Client: Which surface of the target does this binder cover?

Consultant: An exposed beta strand and the helices and loops flanking it on ribosomal RNA large subunit methyltransferase H from Bacillota. The patch mixes hydrophobic side chains with several lysines. All structures and binding changes here are computer predictions, not laboratory measurements.

Client: The target sequence is: MYNINIICIGKLKERYLTEACGEYLKRLNAYCSIKIIELDEYRITKSHEADIKTAVKIEGERIIKKIPPASFTIGMFIDGKQLSSSAFADKISKTALNKSSTINFIIGGSYGLSDNVRKVCDEIISLSPMTFPHQLFRIILLEQLYRAFTILNGGSYHK

The starting 91-residue minibinder is: RLAELLREFEELGVKAELEVYVFPDGGFQLSLKVRMRDDDEEAVVTFFMYNDPPFTPGDIEKAMEELLRRALEFVEEHRREEEERRRRRRR

In silico complex, binder last:
Amino acid sequence: MYNINIICIGKLKERYLTEACGEYLKRLNAYCSIKIIELDEYRITKSHEADIKTAVKIEGERIIKKIPPASFTIGMFIDGKQLSSSAFADKISKTALNKSSTINFIIGGSYGLSDNVRKVCDEIISLSPMTFPHQLFRIILLEQLYRAFTILNGGSYHK
Amino acid sequence: RLAELLREFEELGVKAELEVYVFPDGGFQLSLKVRMRDDDEEAVVTFFMYNDPPFTPGDIEKAMEELLRRALEFVEEHRREEEERRRRRRR
Repeated sequence: MYNINIICIGKLKERYLTEACGEYLKRLNAYCSIKIIELDEYRITKSHEADIKTAVKIEGERIIKKIPPASFTIGMFIDGKQLSSSAFADKISKTALNKSSTINFIIGGSYGLSDNVRKVCDEIISLSPMTFPHQLFRIILLEQLYRAFTILNGGSYHK
Repeated sequence: RLAELLREFEELGVKAELEVYVFPDGGFQLSLKVRMRDDDEEAVVTFFMYNDPPFTPGDIEKAMEELLRRALEFVEEHRREEEERRRRRRR
């Protein structure tokens, strides 16, 4: 019923992150079909502003190529709209009912997301004004998705 | 039916890795990684399926078939979209 795509830059580089991801994917199996699309990081040798802008733009182009047609795309931006867990759950259910049952979540790399990605997103959401490493953020997003589905299905996980 | 799905993957020319994890509670998770290359860029797409215990060998086979079917549909759609995108750029 729900088809969730996590479109993200880079791989999980630590075993504990991979194991945490696996646990949440196990829990999510009861509620949705989920796949993770990991795209290459653009490597830069110097952290000058121009080099960072190039990296973010190229990574954005890679992301846009993987957005399936007839889907609803949510960009995870730190300056996006902040939602409560209940509001996030409502967003997911209303999106599936009124827009598309295929929902994409986009996570940028170390340098964030480009404006070209922002332009293709149907919505921009923030889970927190705080900054997280993008690999850890993937786990946080999966946890919030699990929490959202338990809310939608009357579970006691969210208190 | 499994052999047919694997043959279709081979014809598409993508590399795939299947990992099976058996949990202490007796359930299993299948993780299928598909490596797709567009020019010099690579995308690794991972599909997941988890089955609660108890299960039979047939349940494992059914889970593998379903997982491969979902991955195949994705790869075929992606290939069609990339071909369309390249044609538009050439025009």

Does p.His78Asp hurt its binding?

Consultant: No, it is predicted to help. His78, in the binder's second helix, hydrogen-bonds to and rests against target Lys66. Aspartate forms a salt bridge instead, and its negative charge probably suits that lysine better. This mutant becomes the working design.

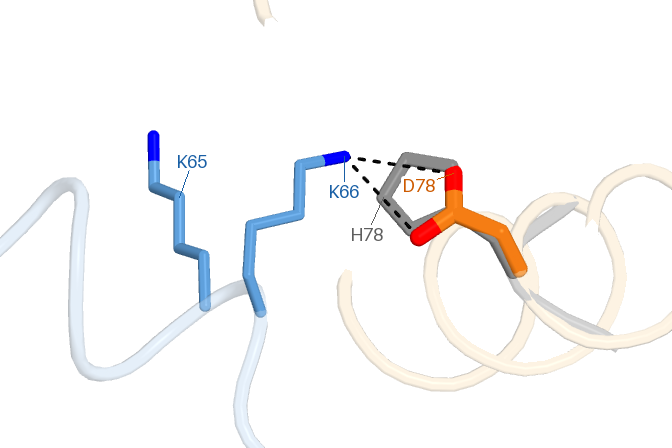
Binder p.His78Asp, with the old side chain gray, the new one orange, and target Lys65 and Lys66 blue. Only one of the repeated predictions is pictured each time, with dashes for its possible hydrogen bonds; the discussion ignores those that don't recur across predictions.

Client: Should p.Asp25Arg/p.Gln29Phe/p.Glu42Pro go into the affinity-maturation round?

Consultant: No; it seems to undermine predicted binding severely, leaving no reliable placement on the target. Beforehand, binder loop residue Asp25 pairs with target Lys26, binder Gln29 grazes the same helix, and binder Glu42 makes a backbone hydrogen bond with target Asp40. Arginine might repel the lysine and proline might distort the binder's third strand, but their effects cannot be separated.

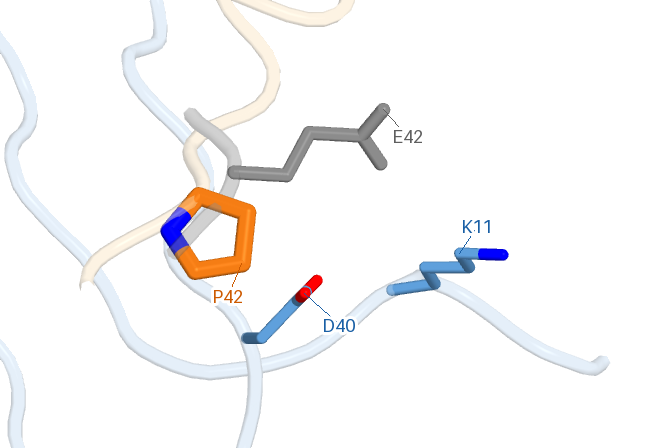
Binder p.Glu42Pro with target Lys11 and Asp40.

Client: Is binding preserved, improved, or reduced following p.Glu42Lys/p.Val44Tyr/p.Arg85Gln?

Consultant: Greatly reduced, in the prediction. In the working design, binder Val44 pairs backbones with target Glu38, and binder Arg85 hydrogen-bonds to the backbone of target Lys65. Lysine at binder position 42 might be expected to suit target Asp40, but without a trustworthy complex the cause stays unclear.

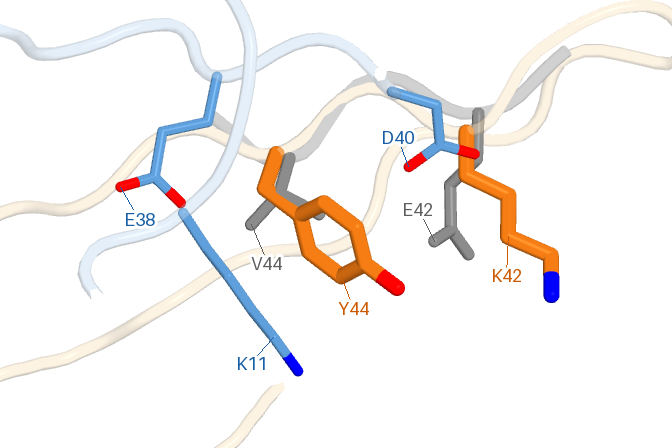
Binder p.Val44Tyr and p.Glu42Lys with target Lys11, Glu38 and Asp40.

Client: Is this binder improved by p.Tyr21Gln/p.Glu42Met/p.Arg85Met?

Consultant: It appears not; modelled binding worsens. Binder Met42 keeps the backbone bond with target Asp40, but position 21 in the first strand loses a faint contact with target Thr18, and Met85 in the second helix lets go of target Lys65. Methionine cannot replace arginine's hydrogen bond, which may contribute.

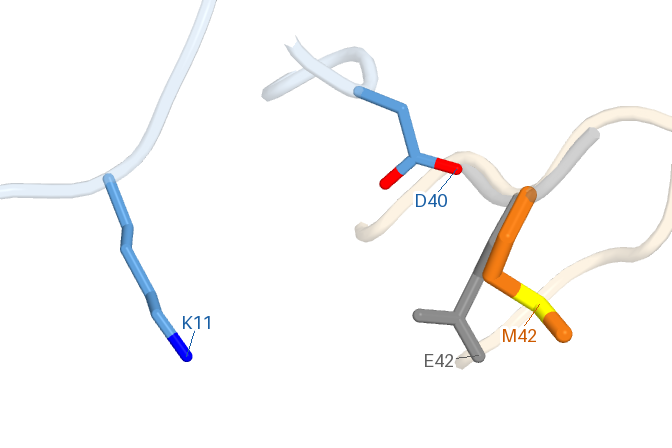
Binder p.Glu42Met with target Lys11 and Asp40.

Client: Is the p.Tyr21Leu/p.Ala43Asn/p.Glu81Val mutant going to bind worse?

Consultant: Yes, it is predicted to. Binder Leu21 loses the light touch on target Thr18, Asn43 in the third strand leans on target Leu39, and Val81 still meets target Pro69. Binder Glu41 also loses its salt bridge to target Lys65. No single change clearly explains the decline.

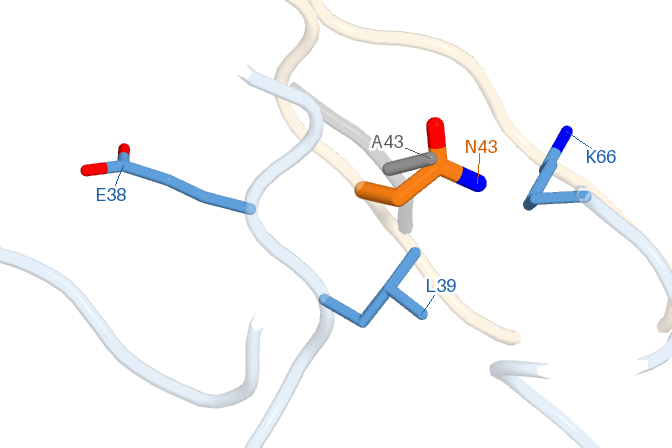
Binder p.Ala43Asn with target Glu38, Leu39 and Lys66.

Client: Does p.Thr46Ser/p.Phe74Tyr/p.Glu81Arg push affinity up or down?

Consultant: Up, as computed. Binder Ser46 keeps the backbone pairing with target Ile36, and Tyr74, like phenylalanine, lies against target Lys35 and Ile37. Arg81, in the binder's second helix, retains contact with target Pro69 and adds a hydrogen bond to the backbone of target Ile67. That long donor side chain plausibly helps, although no substitution is isolated. All three enter the working design.

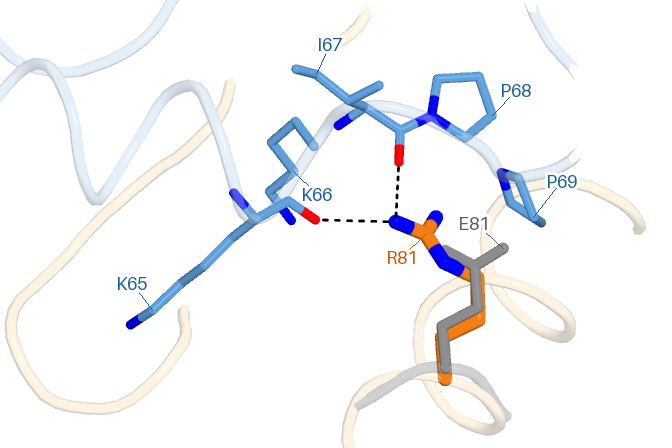
Binder p.Glu81Arg with target Lys65, Lys66, Ile67, Pro68 and Pro69.

Client: Does p.Gln29Phe alone hurt binding?

Consultant: No, predicted binding is essentially unchanged. Glutamine in the binder's second strand only brushes target Gly22, Leu25 and Lys26, whereas phenylalanine settles against the latter two. However, binder Phe23 and Asp25 lose their contacts with Lys26, so gain and loss may cancel. The working design keeps glutamine.

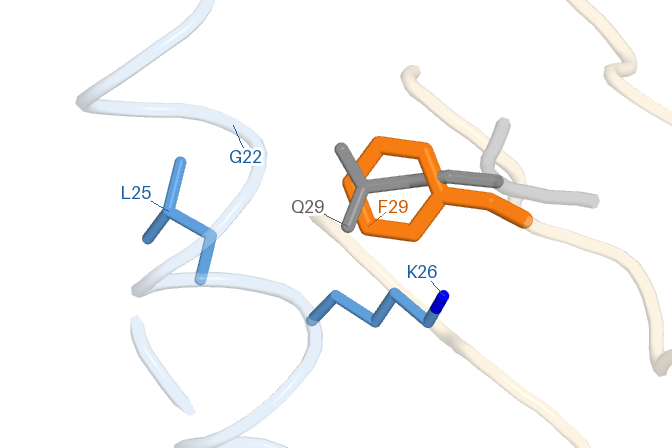
Binder p.Gln29Phe with target Gly22, Leu25 and Lys26.

Client: Should p.Phe23Asp/p.Ala43Tyr/p.Val44Asn go into affinity maturation?

Consultant: No; it seems to weaken modelled binding. Binder Tyr43 reaches target Ile37, Leu39 and Lys66, and Asn44 keeps its backbone pairing. But aspartate in the first strand gives up phenylalanine's packing against target Gly22 and Lys26. Salt bridges to target Lys26 and Lys65 and the bond to Asp40 also disappear, perhaps outweighing the gains around Lys66.

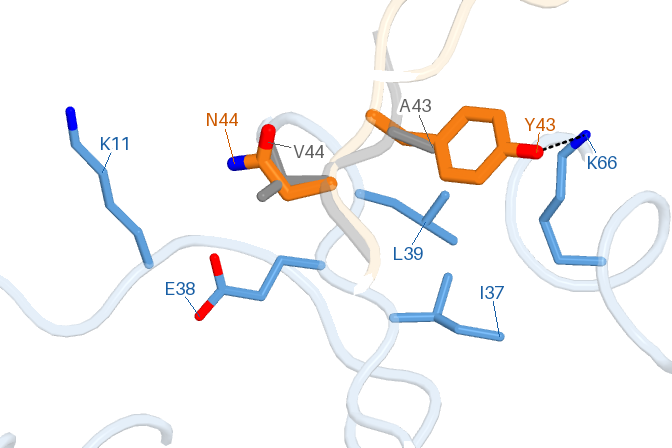
Binder p.Ala43Tyr and p.Val44Asn with target Lys11, Ile37, Glu38, Leu39 and Lys66.

Client: Is binding preserved, improved, or reduced following p.Val44Ile?

Consultant: Preserved, by prediction. The larger side chain adds contact with target Lys11 to no evident benefit, while the backbone bond to target Glu38 persists. Valine stays.

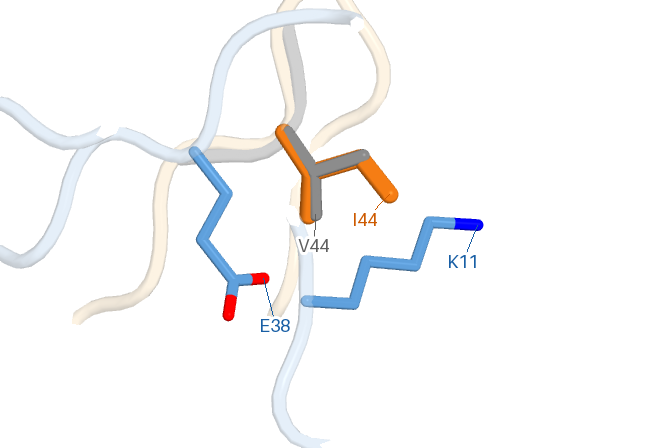
Binder p.Val44Ile with target Lys11 and Glu38.

Client: Is the binder improved by p.Arg1Gly/p.Leu2Val/p.Ala43Val?

Consultant: It appears not; expected binding is about the same. The binder's first two residues make no lasting target contact either way. Its Val43 sits against target Leu39 and Lys66, which alanine hardly reaches, and nearby salt bridges rearrange. None of these substitutions is retained.

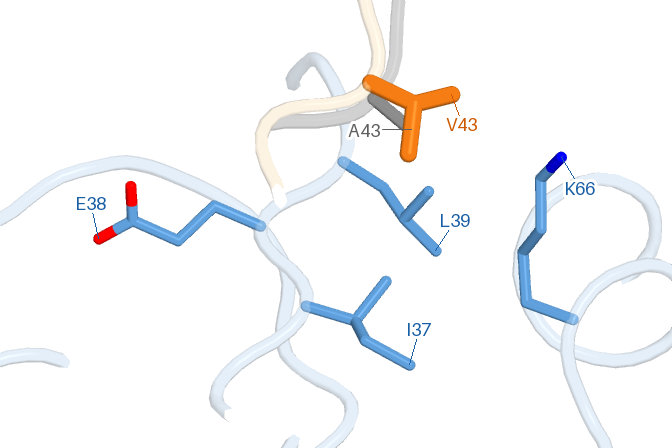
Binder p.Ala43Val with target Ile37, Glu38, Leu39 and Lys66.

Client: Is the p.Glu42Pro/p.Phe48Leu/p.Arg81Lys mutant going to bind worse?

Consultant: Yes, far worse in the prediction, with no dependable bound arrangement. Proline could disturb the binder strand beside target Asp40, leucine may cover target Leu25 and Ile36 less fully than phenylalanine, and lysine may miss arginine's bond to target Ile67. These remain inferences from the old contacts.

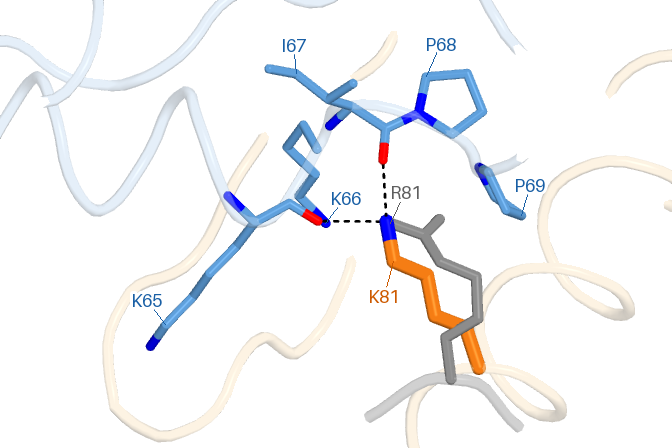
Binder p.Arg81Lys with target Lys65, Lys66, Ile67, Pro68 and Pro69.

Client: In your opinion, does p.Arg91Gln move affinity up or down?

Consultant: Neither direction, the prediction suggests. This terminal binder residue has no stable target contact in either form. The working design is unchanged.

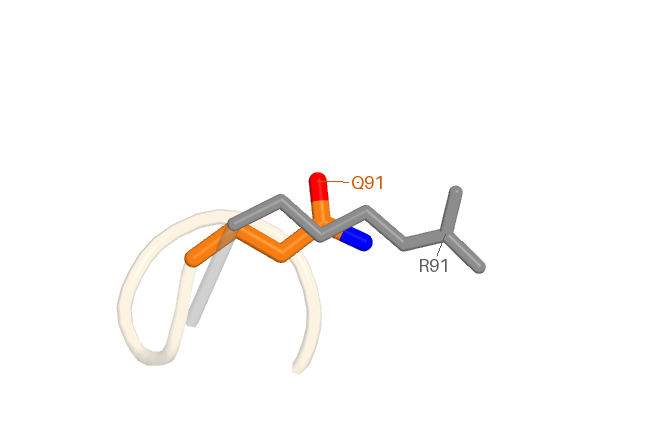
Binder p.Arg91Gln, with no target residue near enough to draw.

Client: Does p.Glu41Tyr/p.Phe48Val/p.Arg85Trp hurt binding?

Consultant: Yes, it hurts computed binding. Binder Tyr41 touches target Asp40 and Arg62 but forfeits glutamate's salt bridges to Arg62 and Lys65. Binder Val48 reaches target Leu25 but no longer Ile36, while Trp85 still meets target Lys65. Lost charge pairing and hydrophobic coverage are plausible causes, despite new salt bridges elsewhere.

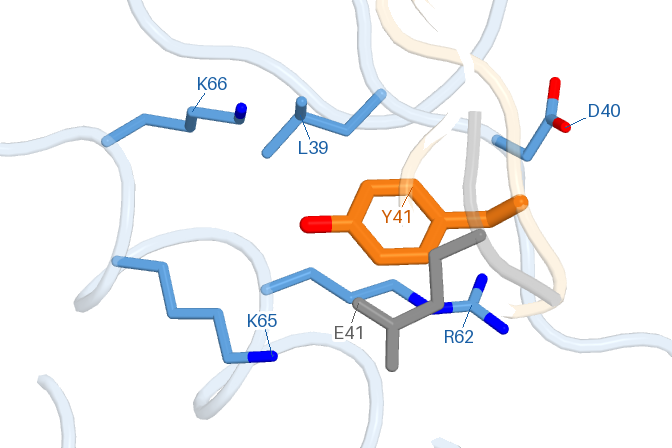
Binder p.Glu41Tyr with target Leu39, Asp40, Arg62, Lys65 and Lys66.

Client: Should p.Met36Tyr go into the maturation round?

Consultant: No; it is expected to undermine binding. Methionine in the binder's second strand has no persistent target contact, and tyrosine merely skims target Lys66. The contacts do not explain this result.

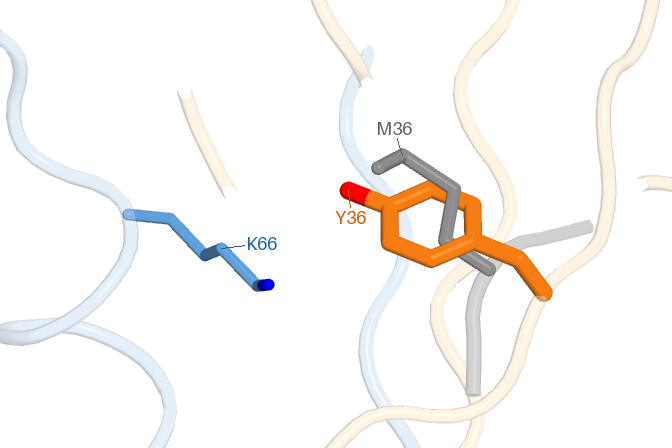
Binder p.Met36Tyr with target Lys66.

Client: Is binding preserved, improved, or reduced after p.Glu42Asn/p.Val45Arg/p.Phe47Trp?

Consultant: Sharply reduced, as modelled, with no convincing complex. The original residues, all in the binder's third strand, meet target Asp40, Ile37 and Lys35, respectively. A charge against isoleucine or a bulkier ring might disrupt strand pairing, but neither is tested alone.

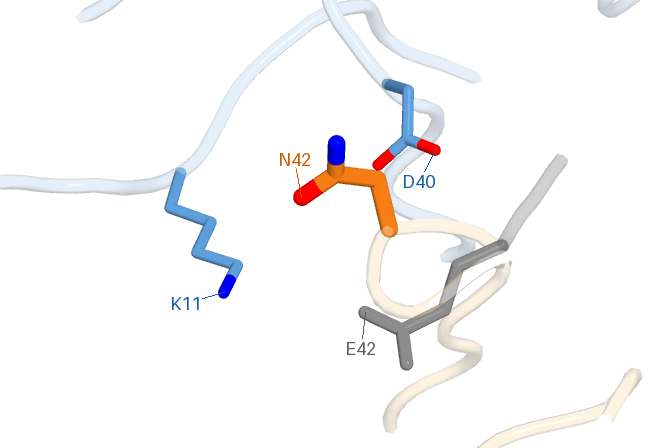
Binder p.Glu42Asn, laid onto the earlier design's pose, with target Lys11 and Asp40.

Client: Which design is best overall?

Consultant: The one carrying p.Thr46Ser/p.Phe74Tyr/p.His78Asp/p.Glu81Arg. It has a confidently modelled interface and is predicted to bind far better than the start: RLAELLREFEELGVKAELEVYVFPDGGFQLSLKVRMRDDDEEAVVSFFMYNDPPFTPGDIEKAMEELLRRALEYVEEDRRREEERRRRRRR

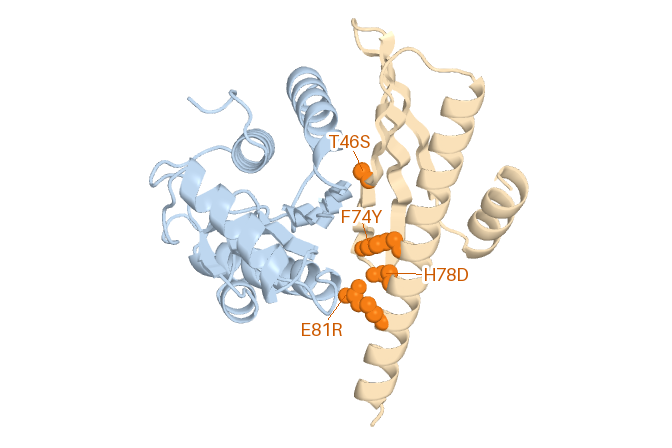
The final complex, with the target pale blue, the binder pale orange, and side chains differing from the start as orange spheres.

Client: What does this target want from a binder?

Consultant: The predictions favor a binder strand whose positions 44 and 46 pair backbones with target Glu38 and Ile36, with hydrophobic Val45, Phe47 and Phe48 covering target Ile37, Lys35, Ile36 and Leu25. Aromatic binder residues at 23, 50 and 74 extend the packing. Around them, the favored design has acids at 25, 41 and 78 facing target Lys26, Arg62, Lys65 and Lys66, and arginine at 81 reaching the backbone of target Ile67.

They disfavor tyrosine at binder position 36 and combinations that shrink Phe48, put charge at 23 or 45, or replace Glu42, despite its like-charged target neighbor Asp40. Those combinations leave individual blame uncertain. Extra packing at binder positions 29, 43 or 44 brings no predicted gain in these mutants.